Designing an antibody Fv against 7,8-dihydroneopterin aldolase

This site posed a problem of mixed chemistry. Its helices and loops set valines, an alanine and prolines among lysines, arginines and glutamates, so a binder had to cover nonpolar surface while leaving the neighbouring charges paired or in water. The target was 7,8-dihydroneopterin aldolase from the Bacteroidota/Chlorobiota group.

Target sequence: MGTVALEGIEIFAYHGTSDEEQKIGNKFSIDVTIQTDFLEAARLDRLRDTVNYEVVYKVVVEVMSKPSRLLEHIAYNIIEGLRATYPNVESIEVSVSKFNPPVGGVCARSRITMKG

Starting Fv: VH: EVQLLESGGGLVQPGGSLRLSCAASGFTVSNYYMNWVRQAPGKGLEWVSSIDAIGGTTYYADSLKGRFTISRDNSKNTLYLQMNSLRAEDTAVYYCAREEYFRDTIWGQGTLVTVSS VL: QSVLTQPPSASGTPGQRVTISCTGTSSDLGGNTVVSWYQQLPGTAPKLLIYGNNRRPSGVPNRFSGSKSGTSASLAISGLRSEDFADYYCGTTDLILDIKVFGGGTRLEIK

A model of the two together, with the target as the first chain:
């Protein structure tokens, strides 16, 4: 059992709880960590037998292209898309961060983390 | 509510060209992975081409590379397939199909292309 | 040369269970490759029945089920009904090349 991770994916996107926030857009960071067995891929040097992080990136980009109100909804959709692609992985953990969130003061980021 | 409507099929001579359209309603085309799939009369399904969400990276079946071009026009919410140097074996019903996160697939009703002298 | 092999036909009687197979090579169906199943009723466009090997989209009855083991995948239909007369296709996406492959199709007849 091992871990495949794609971390620090930065995307400008149009998510937010208000119409104004969705119109302006913001920068987001996404981290994906997948626990899976890739011993065979590692032994045989075979991309087809492990999680392809280029595919993970494509799922993230597709989810981020559709405005959502909640960071939780973004994480949920990433997990659902990755599970549909890699149904047999042990677990999927997704963190979604919004930089400089509009919370009425100075805050570097808000973040949610979801496991599926 | 979500619908895909293909058009532009018809009779064309070998060596000719044709552009198929797929008008989408109920969703924004550029937010989805979009496909063309064809089915020759009495035969099975054959993937033709795809275009991914946002970035618009395009993919083609090896046998069709160089002759067909997938594209989209976001202002018209429409997917296209430009078909050049047509051959008799390109005769088929052409479907457009939408995918979401490599899972849900919504198909149009298809448009017939006949390549014949 | 990607090939998914299905039996050309299958049959059953109302209320019974049938299974349609889809087999391929290790490169076509092995590893992390996932299988989708499509139903095509006579004269209509295909419709998705199963994705991610065994997941059903909303609106597909639970009498349709899918599985994958090794280089073989199966669609099972329980409680057969006359409206299940259709062609059924398995399909995969090559996640490295981003190409799609379909099986040759199976015509299911309800007797």
């Amino acid at each position: 059992m091992g871990t495949v991770a794609l971390e620090g994916i930065e995307i400008f996107a149009y998510h937010g709880t208000s119409d104004e926030e969705q119109k302006i857009g913001n920068k987001f960071s996404i981290d994906v960590t997948i626990q899976t067995d890739f011993l065979e891929a590692a032994r045989l040097d075979r991309l087809r037998d492990t999680v392809n992080y280029e595919v993970v990136y494509k799922v993230v980009v597709e989810v981020m292209s559709k405005p959502s109100r909640l960071l939780e909804h973004i994480a949920y959709n990433i997990i659902e898309g990755l599970r549909a692609t890699y149904p047999n992985v042990e677990s999927i953990e997704v963190s979604v961060s919004k930089f400089n969130p509009p919370v009425g003061g100075v805050c570097a980021r808000s973040r949610i983390t979801m496991k599926g | 509510e979500v619908q895909l409507l293909e058009s532009g099929g018809g009779l064309v001579q070998p060596g000719g060209s044709l552009r198929l359209s797929c008008a989408a309603s109920g969703f924004t085309v550029s937010n989805y992975y979009m496909n063309w799939v064809r089915q020759a009369p009495g035969k099975g399904l054959e993937w033709v081409s795809s275009i991914d969400a946002i970035g618009g990276t395009t993919y083609y079946a090896d046998s069709l590379k160089g002759r067909f071009t997938i594209s989209r026009d976001n202002s018209k919410n429409t997917l296209y397939l430009q078909m050049n140097s047509l051959r008799a074996e390109d005769t088929a019903v052409y479907y457009c199909a939408r995918e979401e996160y490599f899972r849900d697939t919504i198909w149009g009703q298809g448009t017939l292309v006949t390549v014949s002298s | 040369q990607s090939v998914l092999t299905q039996p050309p036909s299958a049959s059953g009687t109302p209320g019974q269970r049938v299974t349609i197979s889809c087999t391929g090579t290790s490169s076509d169906l092995g590893g992390n490759t996932v299988v989708s199943w499509y139903q095509q009723l006579p004269g209509t466009a295909p419709k998705l029945l199963i994705y991610g090997n065994n997941r059903r989209p909303s609106g597909v009855p639970n009498r349709f089920s899918g599985s994958k083991s090794g280089t073989s995948a199966s669609l099972a239909i329980s409680g057969l009904r006359s409206e299940d007369f259709a062609d059924y296709y398995c399909g995969t996406t090559d996640l490295i090349l981003d190409i799609k492959v379909f099986g040759g199709g199976t015509r299911l007849e309800i007797k």

All complexes were computer models, and all binding outcomes were predictions drawn from them rather than measurements. Numbering runs sequentially along each chain. Binder residues are marked VH or VL, and unmarked residues belong to the target. Each variant was built on and compared with the working design, the best one so far, initially the starting Fv.

1. VH phenylalanine 102 to leucine was paired with VL isoleucine 96 to threonine. The phenylalanine had rested on Val55 and Val59, the isoleucine on Leu47 and Arg48. The pair was predicted to render the binder far less potent. No reliable pose emerged, but both changes reduced nonpolar surface, a plausible cost.

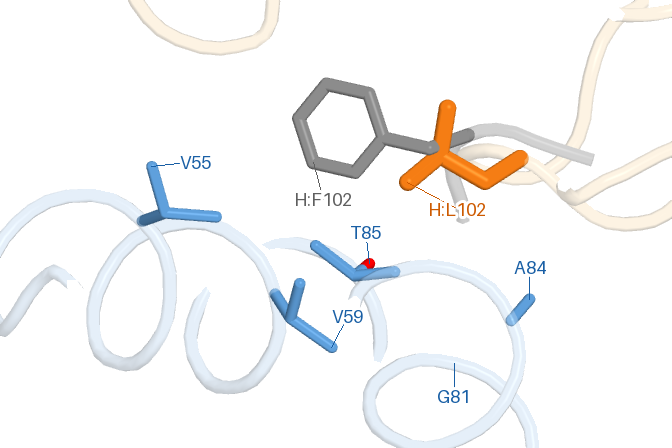
VH phenylalanine 102 to leucine near Val55 and Val59, with the old side chain gray, the new one orange and target residues blue. Here and below, any dashes link polar atoms that lie close in one sampled model; the description keeps to bonds found in a majority of the models.

2. Next came VH tyrosine 101 to aspartate, VL serine 27 to proline and VL asparagine 32 to glycine. The tyrosine had lain against Glu62, Val63, Asn77 and Gly81 and hydrogen-bonded to Glu62 and Lys66. The serine had grazed Arg48, while the asparagine had bonded to the Arg48 and Thr50 backbone and touched Tyr86. With these changes, predicted affinity fell sharply. The pose was uncertain, though a carboxylate beside Glu62 would be a poor substitute for a ring.

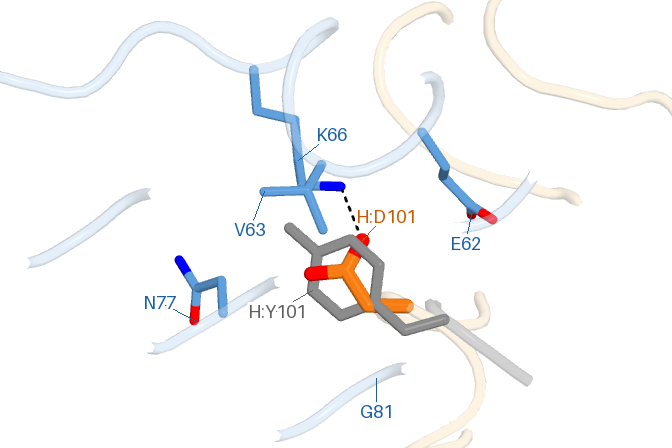
VH tyrosine 101 to aspartate near Glu62, Val63 and Lys66.

3. VH phenylalanine 102 to glutamine and VL isoleucine 96 to tryptophan revisited the contacts with Val55 and Val59 and with Leu47 and Arg48. The predicted outcome for engagement was a large loss. Without a dependable model, a polar amide against valines and an oversized indole both remained suspects.

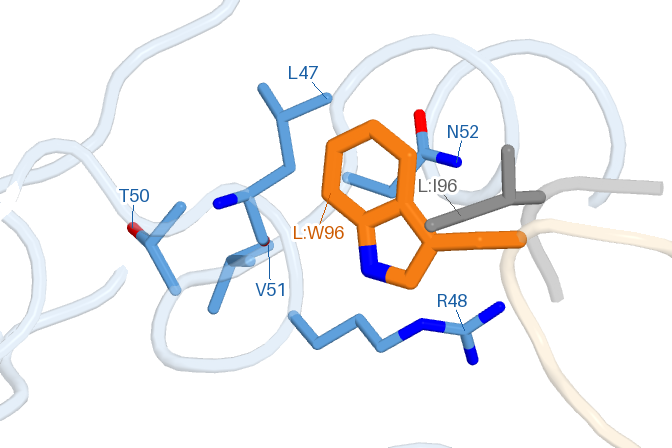
VL isoleucine 96 to tryptophan near Leu47 and Arg48.

4. VH arginine 103, VL arginine 55 and VL aspartate 98 all became lysine. The first had brushed Ala84, and the others had formed salt bridges with Glu80 and Lys58, respectively. Modelled engagement waned greatly, and the binder could not be placed with confidence. Reversing the charge facing Lys58 may have turned attraction into repulsion.

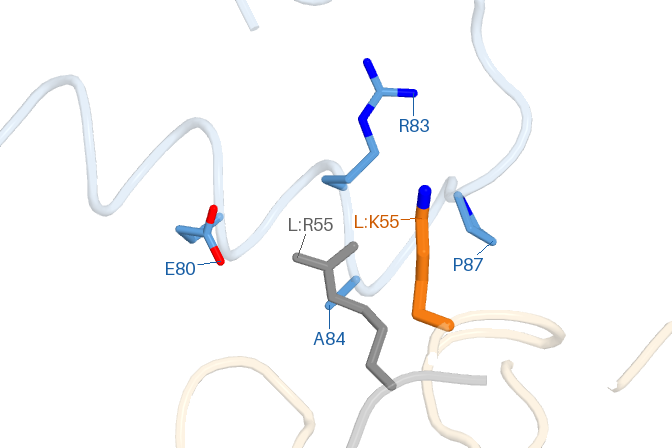
VL arginine 55 to lysine near Glu80 and Arg83.

5. This variant combined VH asparagine 31 to histidine, VH phenylalanine 102 to tyrosine and VL asparagine 53 to aspartate. The VH asparagine had skimmed Glu62, Ser65 and Lys66, the ring had covered Val55 and Val59, and the VL asparagine had grazed Pro87. The binder was predicted to be much less potent. No trustworthy pose was available to explain why.

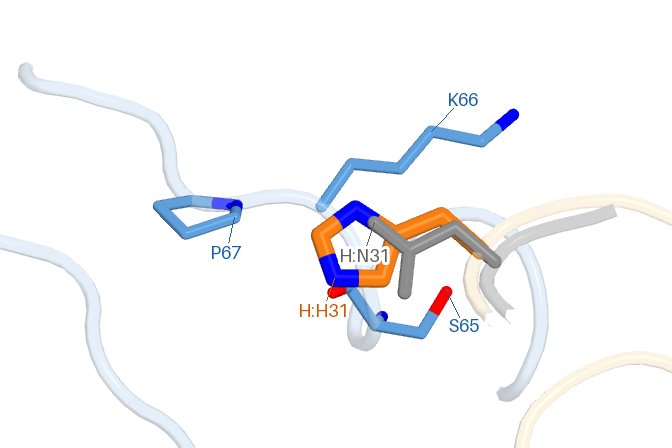
VH asparagine 31 to histidine near Ser65 and Lys66.

6. VH tyrosine 101 to serine came with VL asparagine 32 to aspartate and VL leucine 97 to aspartate. These replaced the ring over Glu62 and Val63, the amide at the Arg48–Thr50 loop and a faint contact with Arg48. Affinity was expected to decrease. The pose was again unresolved, but serine could hardly have covered the same surface as a ring.

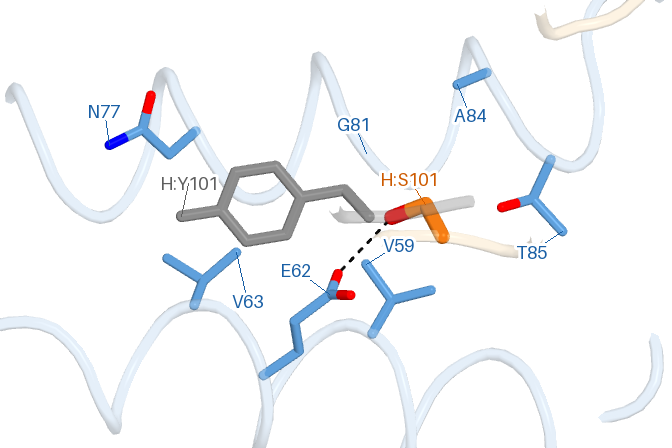
VH tyrosine 101 to serine near Glu62, Val63 and Gly81.

7. Three VL changes followed: glycine 52 to methionine, arginine 55 to lysine and aspartate 98 to glutamate. The glycine had lightly touched Ala84 and Pro87, and the others had paired with Glu80 and Lys58. The computed outcome was a large loss, with no credible pose. Both charges were preserved, so altered salt-bridge geometry or crowding by methionine may have been responsible.

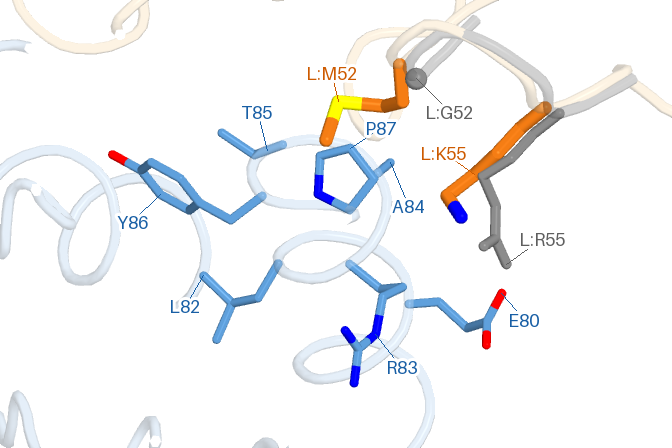
VL arginine 55 to lysine and glycine 52 to methionine near Glu80, Ala84 and Pro87, with the variant laid onto the earlier design's pose.

8. In VH, valine 29 to phenylalanine joined asparagine 31 to glycine and tyrosine 101 to phenylalanine. The valine had made no stable target contact, the asparagine had skimmed Glu62, Ser65 and Lys66, and the tyrosine had spanned Glu62 to Gly81 while bonding to Lys66. Predicted engagement intensified, and this became the working design. VH Gly31 made backbone hydrogen bonds to Ser65 and Lys66. VH Phe101 gave up Lys66 and Asn77 but reached Val59 and kept its backbone bond to Glu62, while VH Phe29 still had no steady partner. The hydroxyl therefore seemed dispensable in this combination.

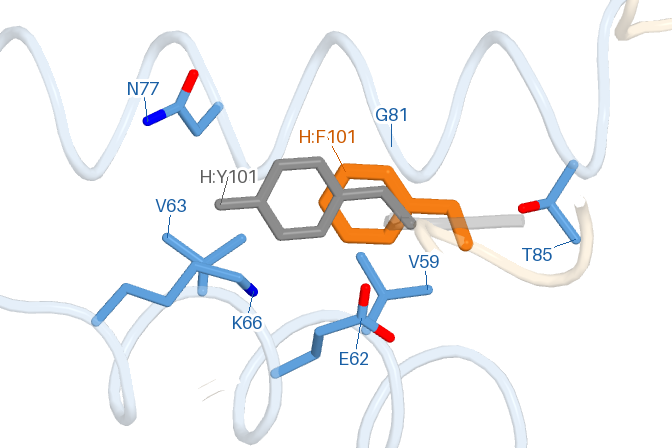
VH tyrosine 101 to phenylalanine near Val59, Glu62 and Val63.

9. VH threonine 28 to isoleucine and VL asparagine 53 to leucine replaced residues that had only grazed Pro67 and Pro87, respectively. The pair was predicted to make the binder more potent and was carried forward. Each new side chain packed on its proline, whose nonpolar ring suits an aliphatic partner. VL Gly31 and VL Asn32 also gained hydrogen bonds to Arg48 and Leu47, so the benefit may have been shared.

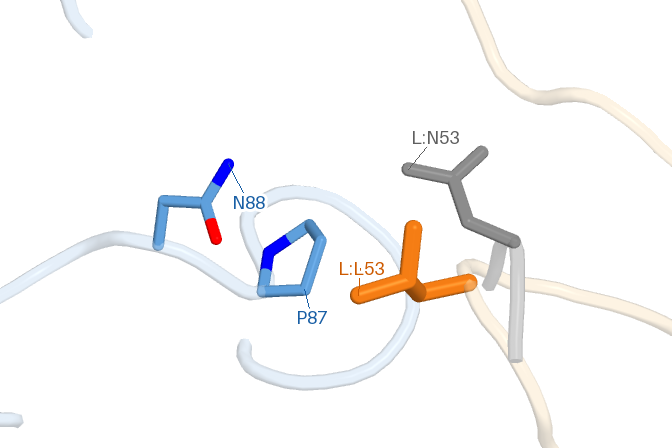
VL asparagine 53 to leucine near Pro87 and Asn88.

10. VH isoleucine 28 to leucine accompanied VL glycine 31 to tryptophan and VL aspartate 94 to glutamate. The isoleucine had covered Pro67, the glycine backbone had bonded to Arg48, and the aspartate had formed a salt bridge with Arg48. Predicted affinity decreased. The leucine kept Pro67, and the tryptophan spread over Arg48 to Thr50, Tyr86 and Val89. However, the glutamate found no stable partner and VL Ile96 left Arg48, losses that perhaps outweighed the added surface.

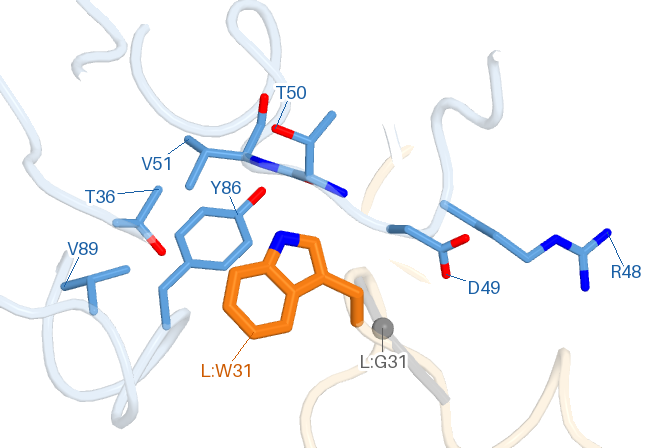
VL glycine 31 to tryptophan near Arg48, Thr50 and Tyr86.

11. VL asparagine 32 to leucine was tried with VL leucine 53 to asparagine. The asparagine had hydrogen-bonded to Tyr86 and the backbone of Leu47, Arg48 and Thr50, and the leucine had covered Pro87. The predicted outcome was essentially no change, so the working design stood. VL Leu32 packed on Asp49, Thr50 and Tyr86, and VL Val34 took over Pro87. Nonpolar contact apparently compensated for the lost hydrogen bonds.

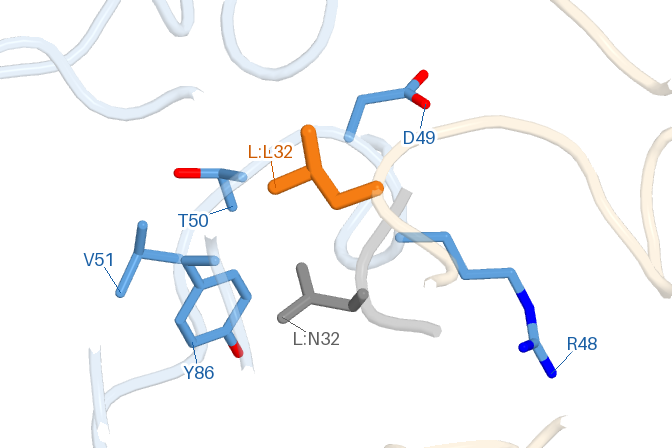
VL asparagine 32 to leucine near Asp49, Thr50 and Tyr86, with the old binder laid onto the new pose.

12. VH phenylalanine 101 to methionine came with VL serine 27 to tryptophan and VL leucine 95 to methionine. The ring had covered Val59, Glu62, Val63 and Gly81, the serine had grazed Arg48, and the leucine had touched Val55. Modelled engagement waned sharply. VL Trp27 packed on Arg48 and VL Met95 added Thr85, but VH Met101 lost Val63 and Gly81, and hydrogen bonds from VL Gly31 and VL Asn32 disappeared. A flexible chain probably filled the helical patch less well than a ring.

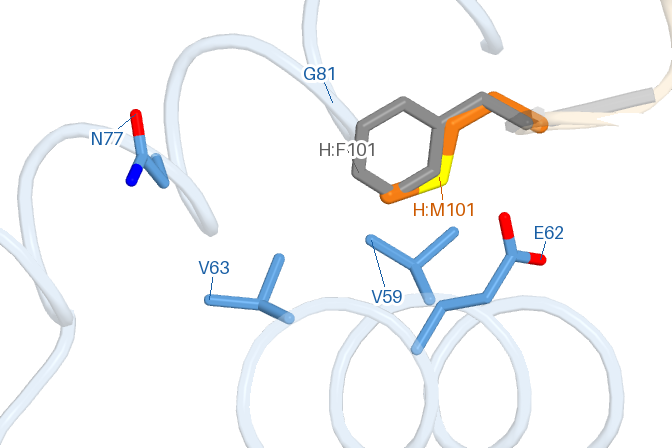
VH phenylalanine 101 to methionine near Val59, Val63 and Gly81.

13. VH alanine 53 to leucine joined VL valine 34 to alanine and VL leucine 53 to asparagine. The alanine had lacked a steady partner, the valine had touched Thr85, and the leucine had covered Pro87. The binder was predicted to be more potent and became the working design. VH Leu53 brushed Val61, Glu62 and Ser65, while VL Asn53 only skimmed Pro87 and Asn88. VL Ala34 met Pro87, and VL Leu95 gained Thr85 and Tyr86. The smaller VL residues may have let this loop settle more closely.

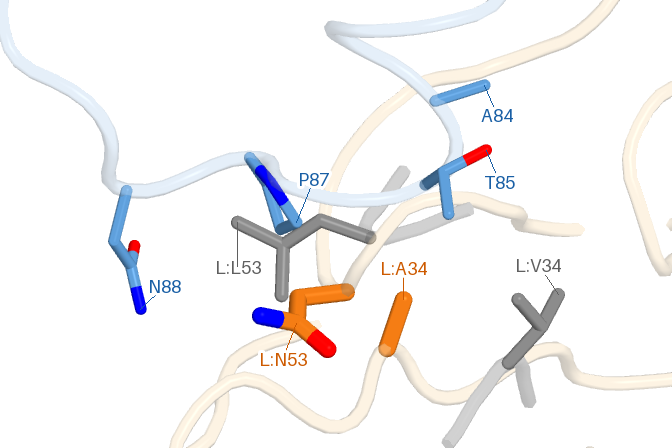
VL valine 34 to alanine and leucine 53 to asparagine near Thr85 and Pro87.

14. VH leucine 53 to threonine and VL asparagine 53 to tryptophan altered those light contacts with Val61, Glu62 and Ser65 and with Pro87 and Asn88. Affinity was expected to drop steeply. The threonine only grazed Ser65, while the tryptophan packed on Pro87 and Asn88. These modest shifts did not explain so large a loss.

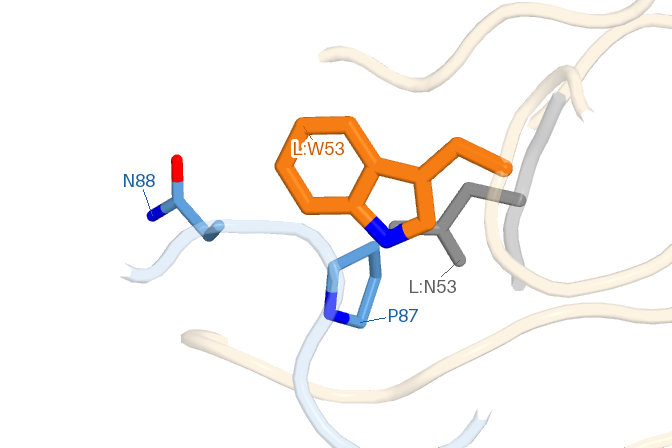
VL asparagine 53 to tryptophan near Pro87 and Asn88.

15. VH tyrosine 32 to arginine was paired with VH glutamate 100 to aspartate. The tyrosine had lain along Lys66, and the glutamate, originally bridged to Lys66, now only brushed Glu62. The computed outcome was a large loss. The arginine sat against Lys66 and the aspartate close to Glu62, making repulsion between like charges the probable cause.

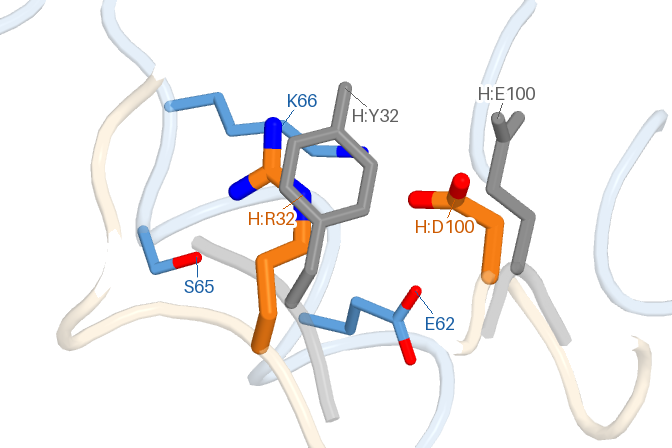
VH tyrosine 32 to arginine and glutamate 100 to aspartate near Lys66 and Glu62.

16. VH phenylalanine 102 to tyrosine came with VL glycine 31 to proline and VL asparagine 54 to serine. The ring had covered Val55 and Thr85, the glycine had grazed Asp49, and the asparagine had no stable contact. Predicted engagement intensified, and all three were kept. The tyrosine retained both partners, and the serine found none. VL Pro31 made a backbone bond to Asn88, and VL Asn32 gained bonds to the Arg48 and Asp49 backbone, perhaps because proline stiffened their loop. The loss in variant 5 thus probably arose from the tyrosine's companions or context.

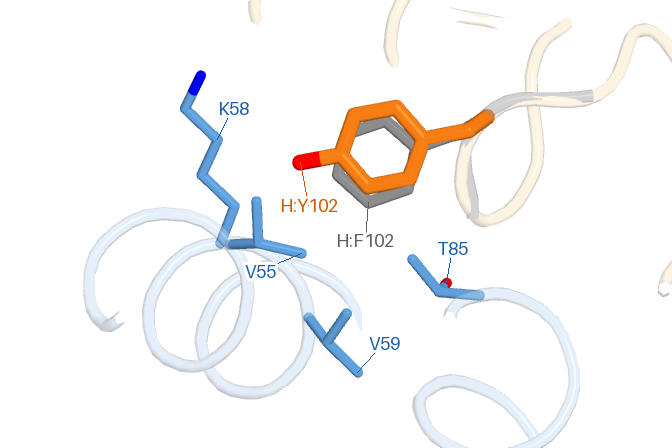
VH phenylalanine 102 to tyrosine near Val55 and Thr85.

17. VH glycine 31 to glutamine, VH tyrosine 102 to tryptophan and VL aspartate 94 to glutamate replaced a backbone bond to Lys66, a ring on Val55 and Thr85, and the bridge to Arg48. The binder was predicted to be far less potent and was not kept. The tryptophan added Lys58 and Val59, but the glutamine merely packed on Lys66, and VL Ile96 left Leu47 and Arg48. As in variant 10, the glutamate lost the bridge, suggesting that side-chain length mattered as well as charge.

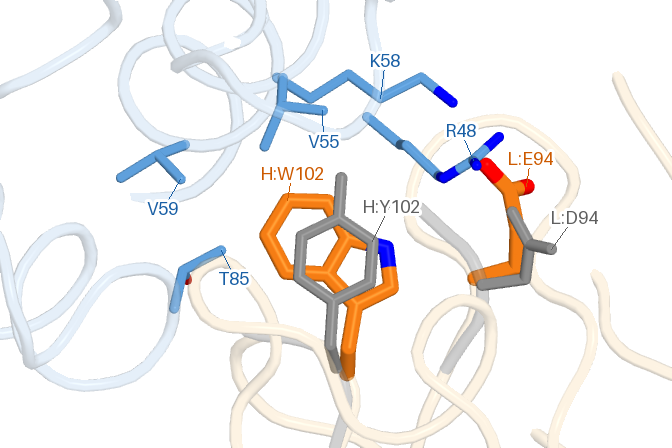
VH tyrosine 102 to tryptophan and VL aspartate 94 to glutamate near Val55, Val59 and Arg48.

Variant 16 was the best overall, with a confidently modelled interface and predicted binding far better than that of the starting Fv.

Final Fv: VH: EVQLLESGGGLVQPGGSLRLSCAASGFIFSGYYMNWVRQAPGKGLEWVSSIDLIGGTTYYADSLKGRFTISRDNSKNTLYLQMNSLRAEDTAVYYCAREEFYRDTIWGQGTLVTVSS VL: QSVLTQPPSASGTPGQRVTISCTGTSSDLGPNTAVSWYQQLPGTAPKLLIYGNSRRPSGVPNRFSGSKSGTSASLAISGLRSEDFADYYCGTTDLILDIKVFGGGTRLEIK

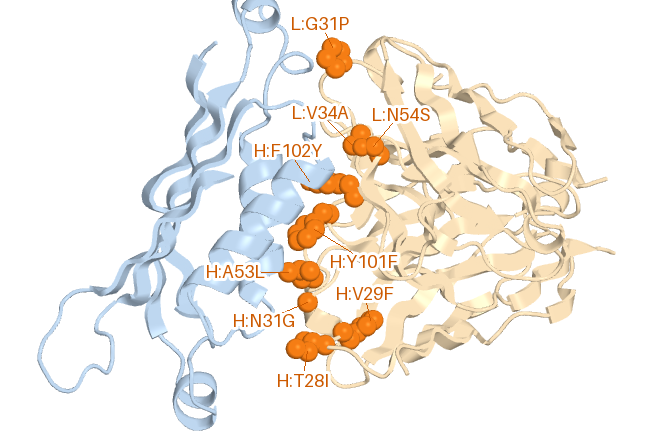
The whole final complex, with the target pale blue, the binder pale orange and side chains that differ from the start as orange spheres.

The predictions favored two aromatic rings at the centre: phenylalanine at VH 101 over Val59, Glu62, Val63 and Gly81, and tyrosine or phenylalanine at VH 102 over Val55 and Thr85. Aliphatic VL Ala34, VL Leu95 and VL Ile96 extended this cover to Pro87, Tyr86 and Leu47. Around it, they favored retaining three salt bridges: VL Asp94 to Arg48, VL Asp98 to Lys58 and VL Arg55 to Glu80. Lys66 was suited by the backbone of VH Gly31 and the neutral ring of VH Tyr32, and the Arg48 loop by VL Asn32 next to VL Pro31, although leucine at VL 32 was tolerated.

Because changes always came in groups, these preferences remained inferences. The predictions argued against like charges facing Lys58, Glu62 or Lys66, nonaromatic residues at VH 101 or 102, and even conservative swaps in the salt bridges. They also discouraged adding bulk simply to gain contact, since every variant that introduced a tryptophan was predicted to bind less well.